Student: The target is a VOC family protein from Nocardia: MPNDMPSEGPAVPILPARDLAATLAFYARLGFATESYDAGYGFVQRHAIELHFAATPEHDPWRSAGMAYVPIDDVDRVYAAFVAAGVWRTDSGDPPCTDAELRRRWNIGEGLARITPPEDKPWGIREFALMDPNNNLLRFGRSS

The starting nanobody is: EVQLVESGGGLVQAGGSLRLSCVASGITISGNTMAWYRQPPGNERDWVATIARRNPYYADSVKGRFTVSRDNAKNTLYLQMNSLEPEDTATYYCWDNQAEIWGQGTLVTVSS

Backbone model:
């Protein structure tokens, strides 16, 4: 393995955003810094995490979604921060809106943002999952 | 020691204005993502506003009435609250993403 490679950064996911402004607002609520190049492209940063978003008005969260694995140092602390920011926990009972609102959101492809609790996985990672309003799946984890 | 200290709360009549301050010490807040939350009496803490680097975001209930801003020279986050309603009565807390800490809170009471 060469140790003298000049500079290679981590791959940065580019995820679909049906409504770029609303997507940036969601991540801002989770503590991310937000930036836009223009109406079609933005990115978010939180500590060492960087995610990019491409405006994709035709994105259908029912048919497809982006995925990314996000390595982090303290899985439980980040999870607690996202819960404190108000992301609905899948293990907490009923969804945060009425059945009619859920049907409306699903029918227009907006999906419900939600978070699952941290678990120790059989492959040696402790991780939790976040689904954003575009139904992008972000797995936040650390080797155990 | 890293601290956030909120101030500027008090009693105000409906329709009035207040400006909250959150002074940070032990960290430099320039460029940080920071937020205001509020806890109404007997209720859970609710998100109010975030400044994500330089971009502000607001809860629907306060949009158009509240403005979040930051003065880097004073290491201070502000919340300008206009057109206050009795439903805005709460203890307001400041939060900083870098240190992941909360302030002690400042009480705002809006009388009808």
């Amino acid at each position: 393995m060469p140790n003298d490679m000049p500079s290679e950064g981590p791959a940065v996911p580019i995820l679909p955003a049906r409504d770029l402004a609303a997507t940036l607002a969601f991540y801002a609520r989770l503590g991310f810094a937000t930036e836009s190049y223009d109406a079609g492209y933005g990115f978010v940063q939180r500590h060492a995490i960087e995610l990019h978003f491409a405006a994709t008005p035709e994105h259908d969260p029912w048919r497809s979604a982006g995925m990314a694995y996000v390595p982090i140092d303290d899985v439980d602390r980040v999870y607690a921060a996202f819960v404190a920011a108000g992301v609905w926990r899948t293990d907490s009972g009923d969804p945060p809106c009425t059945d009619a609102e859920l049907r409306r959101r699903w029918n227009i492809g907006e999906g419900l943002a939600r978070i699952t609790p941290p678990e120790d996985k059989p492959w040696g990672i402790r991780e939790f999952a976040l689904m954003d309003p575009n139904n992008n799946l972000l797995r936040f984890g650390r080797s155990s | 020691e890293v601290q956030l200290v909120e101030s500027g709360g008090g009693l105000v009549q409906a329709g009035g204005s207040l400006r909250l301050s959150c002074v940070a010490s032990g960290i430099t807040i320039s460029g940080n993502t920071m937020a205001w939350y509020r806890q109404p009496p007997g209720n859970e803490r609710d998100w109010v506003a975030t400044i994500a680097r330089r971009n502000p975001y607001y809860a629907d209930s306060v949009k158009g009435r509240f403005t979040v801003s930051r003065d880097n020279a004073k290491n201070t986050l502000y919340l300008q609250m206009n057109s206050l309603e009795p439903e805005d009565t709460a203890t307001y807390y400041c939060w900083d993403n870098q240190a992941e800490i909360w302030g002690q809170g400042t009480l705002v009471t809006v009388s009808s």

Tutor: All the structures and changes in binding here are computed, not measured.

Student: Numbering sequentially along each chain, take T50A, A52G and R53W in the binder's CDR2. T50 touches the target's A28, and A52 rests on its A28, A33 and T34. R53 lies against target A33, forms a salt bridge with E35 and hydrogen-bonds to Q45. Good idea or bad idea?

Tutor: Bad idea: predicted binding drops sharply, and no reliable pose emerges. Shrinking two side chains may loosen the fit, while tryptophan brings bulk without arginine's charge. The starting design stays.

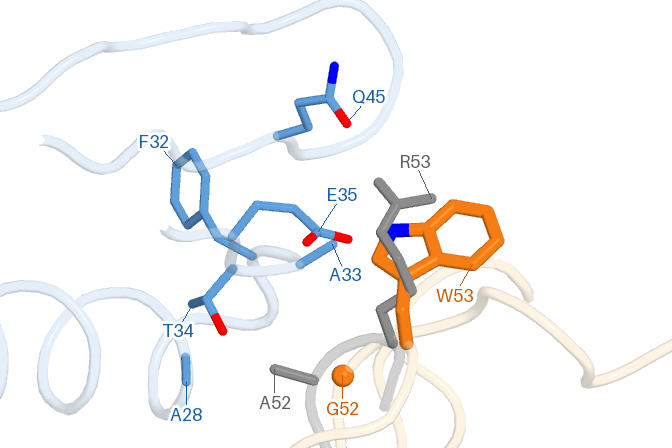
R53W and A52G overlaid on the earlier pose near target A28, A33, E35 and Q45, with old side chains gray, new ones orange and target residues blue. Here and below, any dashes link polar atoms that lie close in one sampled model; a bond that most other predictions lack is treated as absent in the text.

Student: Next, R54I and Y57F in CDR2. R54 pairs with the target's E35. Y57 covers its helical L24, A25 and A28, and both touches and hydrogen-bonds to T34. Tighter or looser?

Tutor: Much looser, by prediction, with no settled placement. Isoleucine cannot form a salt bridge, and phenylalanine keeps the ring but lacks the hydroxyl. Either loss could matter.

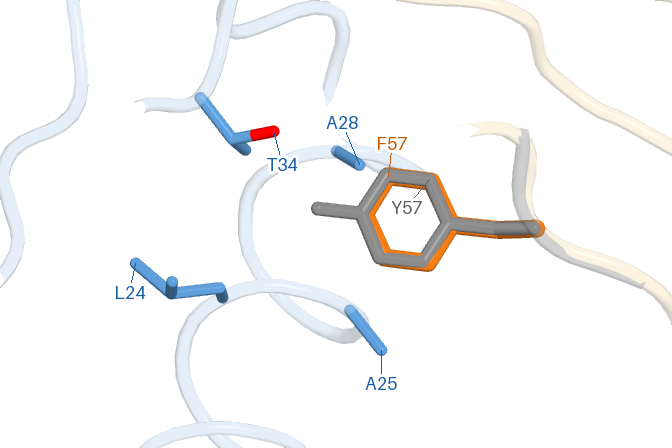
Y57F overlaid on the earlier pose beside target L24, A25, A28 and T34.

Student: Predict the consequence of T33I, T50N and R53W. The binder's T33, in CDR1, sits on the target's G31 and F32 and hydrogen-bonds to its A33 backbone. T50 meets A28, and R53 reaches A33, E35 and Q45.

Tutor: Probably far weaker engagement, and the pose is uncertain. Isoleucine may crowd the target's backbone, and asparagine puts a polar amide against alanine. R53W recurs, but its own share is unknown.

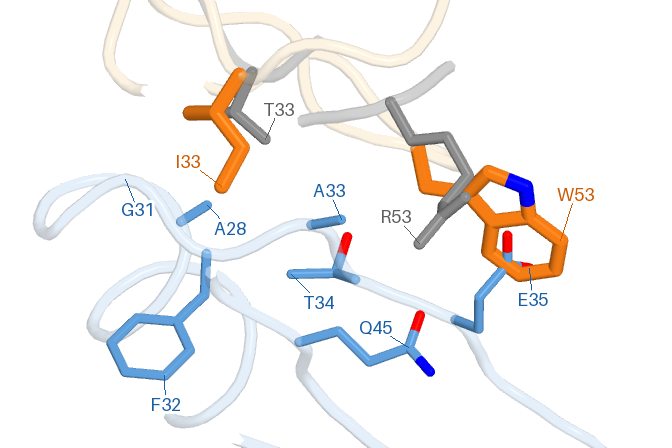
T33I and R53W overlaid on the earlier pose near target G31, F32, A33, E35 and Q45.

Student: Assess whether A52S and Y57R damage binding. A52 touches the target's A28, A33 and T34, while Y57 spans its helix and T34.

Tutor: They do: computed binding suffers badly, with no dependable pose. This patch is rich in small nonpolar side chains, so it plausibly suits a methyl and a flat ring better than a hydroxyl and a flexible, charged arm.

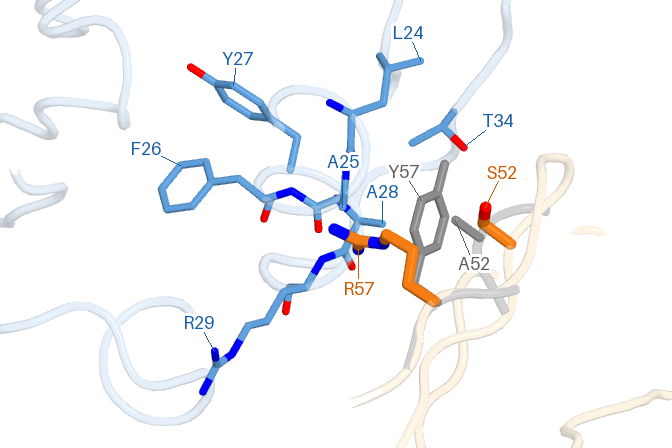
Y57R and A52S overlaid on the earlier pose near target L24, A25, A28 and T34.

Student: Should T33G with N97S count as a gain of binding? T33 contacts the target's G31, F32 and A33. N97, in CDR3, hydrogen-bonds to the backbone of G31 and, through its own backbone, to H47.

Tutor: No, it is predicted to lose a great deal, and its contacts can't be trusted. Both replacements are smaller, so they may leave gaps around the target's G31 loop.

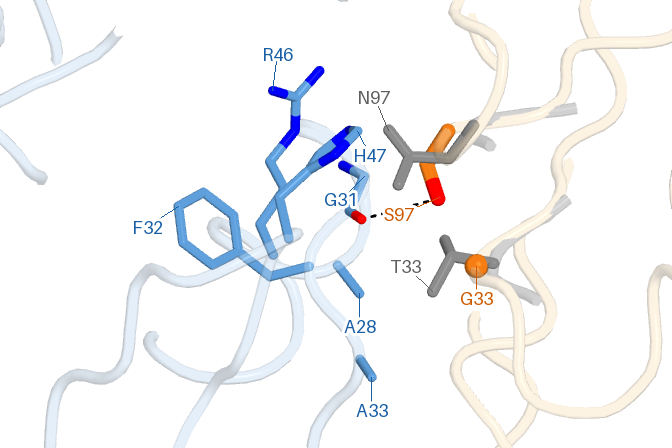
N97S and T33G near target G31, F32, A33 and H47.

Student: Briefly: N97D and E100H? Both are in CDR3, where N97 bonds to the target's G31 and H47, and E100 forms salt bridges with R46 and R77 while lying against R77.

Tutor: They severely impair modelled binding, leaving no clear pose. Aspartate lacks an amide to donate to a backbone carbonyl, and histidine removes a negative charge facing arginines. Either may contribute.

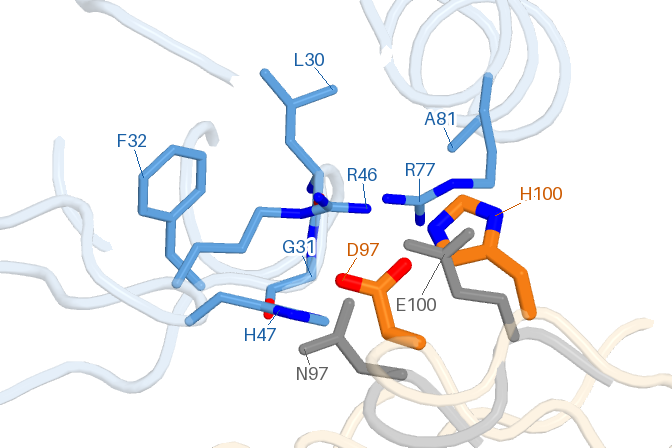
E100H and N97D overlaid on the earlier pose near target G31, R46, H47 and R77.

Student: N55G and E100D: good or bad for binding? N55, in CDR2, hydrogen-bonds to both the backbone and side chain of the target's T34. E100 pairs with R46 and R77.

Tutor: Bad: predicted affinity falls steeply, and the binder finds no definite position. Glycine has no side chain for those hydrogen bonds. Aspartate keeps the charge but may be too short to reach the arginines.

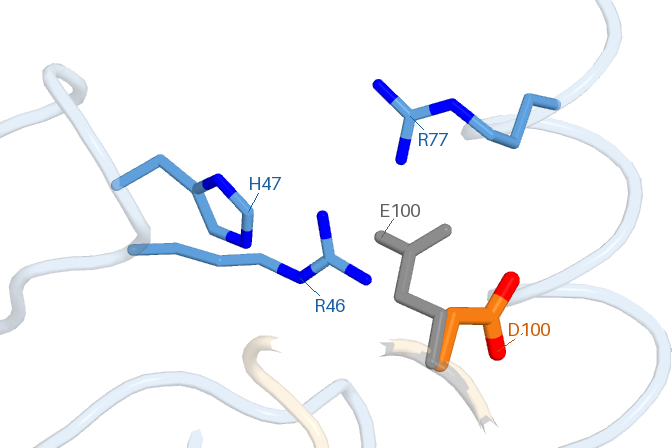
E100D overlaid on the earlier pose near target R46, H47 and R77.

Student: Does the candidate with T33R, T50D and N55S bind more tightly or more loosely? The old residues meet the target's G31 to A33 stretch, A28 and T34, respectively.

Tutor: It is expected to bind far more loosely, with its placement unresolved. Two charges arrive where small neutral residues met uncharged surface, which is probably costly. Serine may also fall short of asparagine's reach.

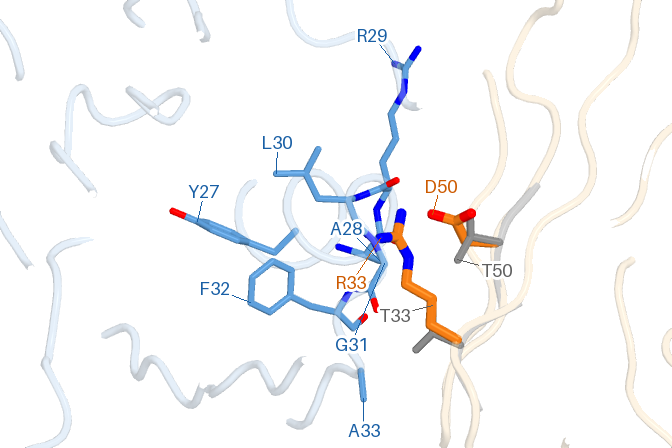
T33R and T50D overlaid on the earlier pose near target A28, G31, F32 and A33.

Student: What do you predict for T50A, R54K and Y57L? T50 touches the target's A28, R54 pairs with E35, and Y57 covers the helix and bonds to T34.

Tutor: Probably much weaker engagement, without a credible pose. Lysine preserves the charge, but alanine and leucine offer less surface, and leucine has no hydroxyl for T34. Poorer coverage of the helix is one possible cause.

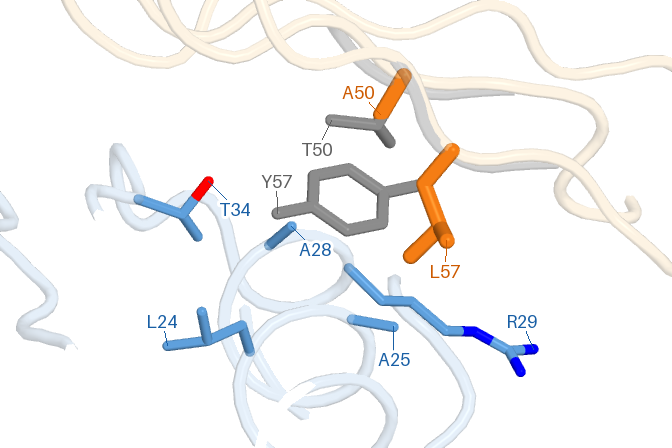
Y57L and T50A overlaid on the earlier pose near target L24, A25, A28 and T34.

Student: Do N32D, T33V and Q98D damage binding? N32, in CDR1, has no steady target contact. T33 rests on the target's G31 and F32 and bonds to its A33 backbone. Q98, in CDR3, just grazes H47.

Tutor: They don't; predicted binding improves, and this becomes the best design so far. V33 lies against the target's G31, F32 and A33, without the hydrogen bond. D32 still has no steady partner, and D98 only brushes H47. Elsewhere, binder A52 loses contact with A28 and T34, and R53 loses its salt bridge to E35.

Valine is about threonine's size, so it may fill the same space with a more suitable nonpolar surface. But three changes came together, and the contacts don't fully explain the gain.

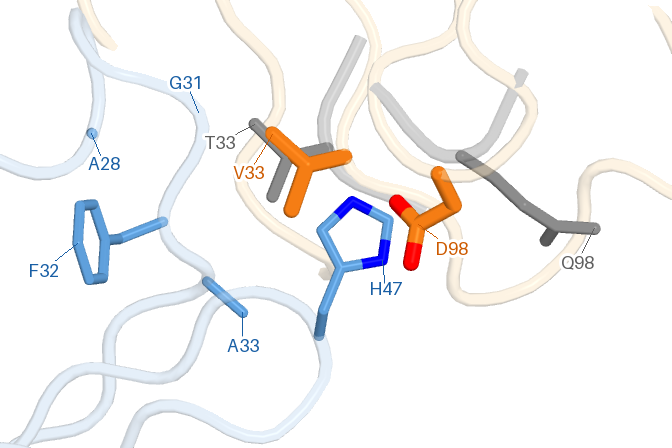
T33V and Q98D near target G31, F32, A33 and H47.

Student: Building on that design, is V33L with D98S a gain of binding? V33 sits on the target's G31, F32 and A33, and D98 lightly touches H47.

Tutor: No, the prediction is a large loss, with no trustworthy pose. Leucine may be too big, which would fit the earlier candidates carrying isoleucine or arginine there. Removing D98's charge could also matter.

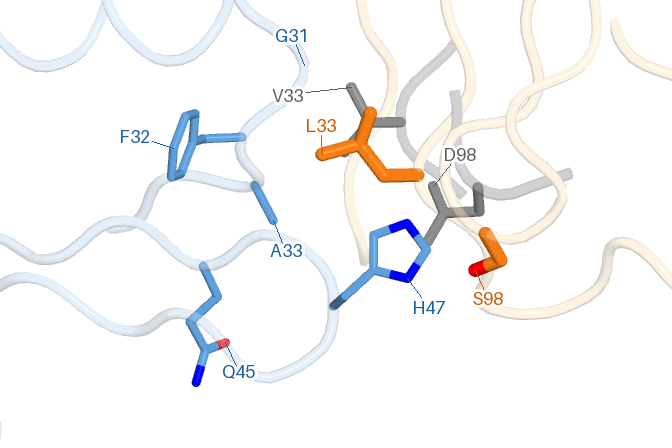
V33L and D98S near target G31, F32, A33 and H47.

Student: In brief, R53K and E100Q? R53 now touches the target's A33 and hydrogen-bonds to Q45. E100 lies against R77 and forms a salt bridge with it.

Tutor: They greatly impair computed binding, and the pose is unclear. Lysine lacks arginine's broad hydrogen-bonding head, while glutamine keeps glutamate's length without its charge. Together with the aspartate candidate, this suggests that position 100 may need both reach and charge.

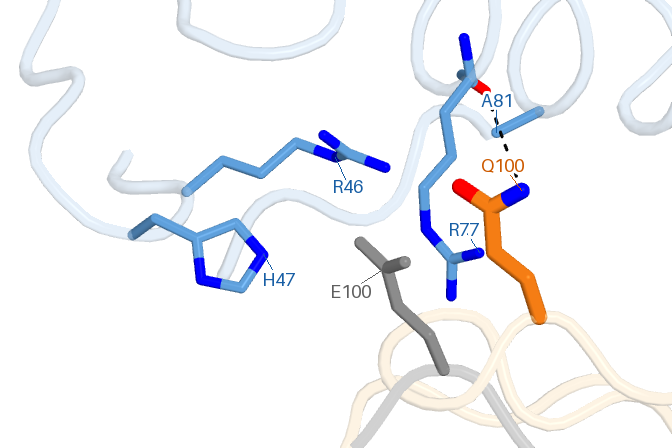
E100Q near target R46, H47 and R77.

Student: Are N97Y and D98V a good idea? N97 now touches the target's G31 and hydrogen-bonds to its backbone and to R46. D98 skims H47.

Tutor: A bad one: modelled binding drops heavily, and no contacts can be assigned reliably. Tyrosine's rigid ring may not fit between G31 and R46, and valine gives up a polar group beside H47.

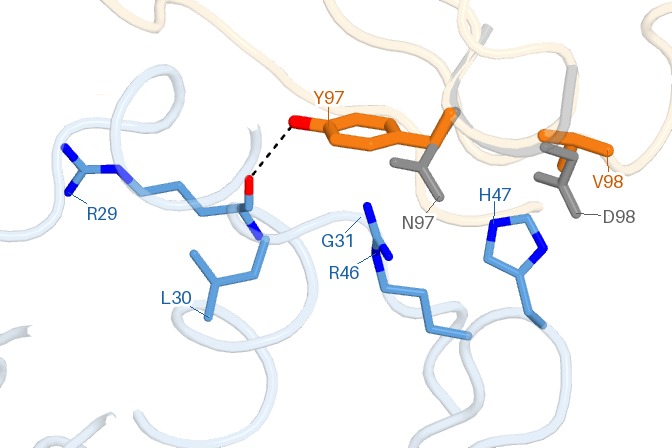
N97Y and D98V near target G31, R46 and H47.

Student: Tighter or looser with R53Y and Y57F? R53 meets the target's A33 and Q45. Y57 covers L24, A25, A28 and T34, with a hydrogen bond to T34.

Tutor: Far looser than the best design so far, by prediction, and without a firm pose. Tyrosine may not reproduce arginine's flexible reach. Both candidates with Y57F fare poorly, which hints that the hydroxyl matters, though each has another change.

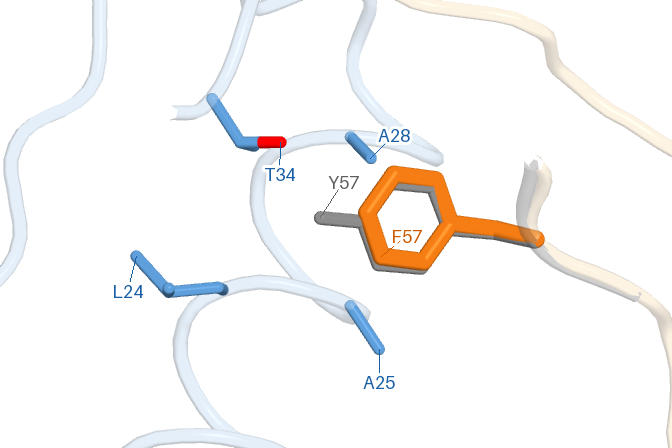
Y57F overlaid on the earlier pose against target L24, A25, A28 and T34.

Student: Predict the effect of R54H and N97E. R54 pairs with the target's E35, and N97 bonds to G31 and R46.

Tutor: Probably far weaker engagement, with the placement in doubt. Histidine is shorter than arginine and mostly neutral. Glutamate might seem to suit R46, but its charge could sit badly near G31's backbone carbonyl, as aspartate's might have.

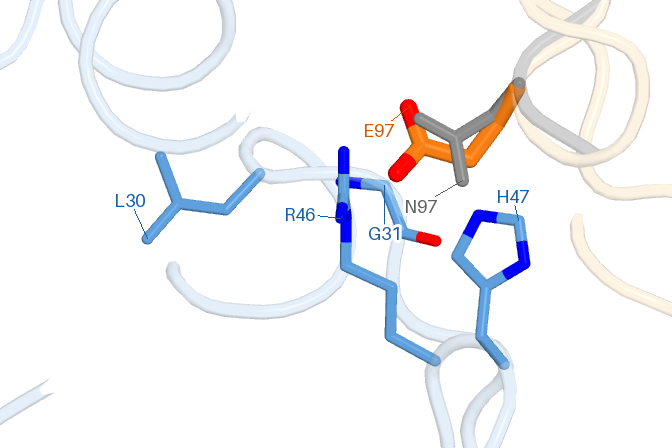
N97E overlaid on the earlier pose near target G31, R46 and H47.

Student: Assess whether N97L and A99V harm binding. N97 has those bonds to the target's G31 and R46, while A99, also in CDR3, has no lasting target contact.

Tutor: They don't; predicted binding improves, and both changes are kept. L97 gives up the hydrogen bonds and nestles against the target's R46 and H47, while V99 still makes no steady contact. In the rest of the binder, D98 gains a hydrogen bond to H47, W95 gains contact with G31, and R53 regains the salt bridge to E35 as R54 loses its own.

So asparagine's hydrogen bonds are dispensable. Leucine is similar in size, and may suit the arginine's hydrocarbon stem and the histidine ring. An indirect effect of V99 on the loop can't be excluded.

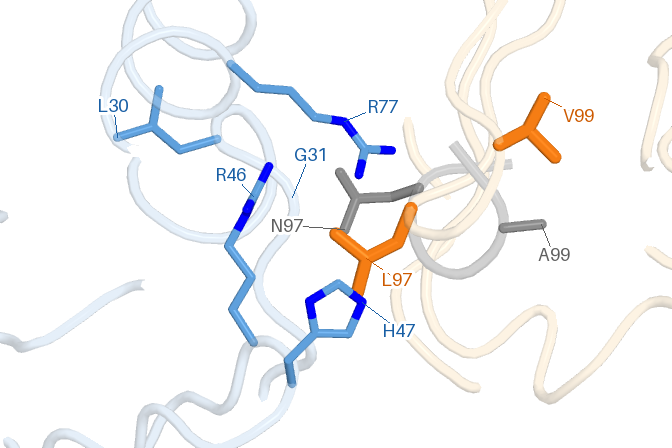
N97L and A99V near target G31, R46, H47 and R77.

Student: Which design is best overall?

Tutor: That last one, carrying N32D, T33V, N97L, Q98D and A99V. It is predicted to bind far better than the start, with a confidently modelled interface. Its sequence is: EVQLVESGGGLVQAGGSLRLSCVASGITISGDVMAWYRQPPGNERDWVATIARRNPYYADSVKGRFTVSRDNAKNTLYLQMNSLEPEDTATYYCWDLDVEIWGQGTLVTVSS

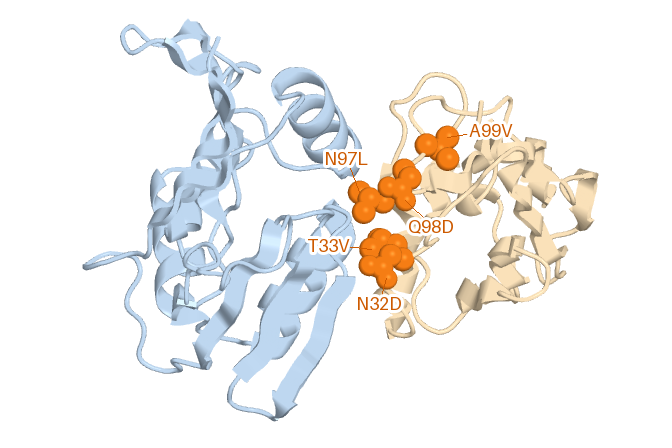
The final complex, with the target pale blue, the binder pale orange and side chains that differ from the start as orange spheres.

Student: What does this target want from a binder?

Tutor: The predictions favor compact nonpolar side chains at two binder positions: valine at 33 against the target's G31 to A33, and leucine at 97 against R46 and H47. They favor keeping Y57's ring on the helix, with both it and N55 hydrogen-bonding to T34. Small residues at 50 and 52 meet the target's A28 and A33, while binder W95, W47 and Y37 rest on G31, R29 and A85, respectively.

Charged residues fit where they have partners: R53 with the target's E35 and Q45, D98 with H47, and E100 with R77.

The predictions discourage glycine or anything larger than valine at 33, and serine, tyrosine or an acid at 97. They also discourage replacing binder T50, A52, R53, R54, N55, Y57 or E100, even with close relatives. Every candidate combines changes, however, so these preferences for individual positions remain inferences.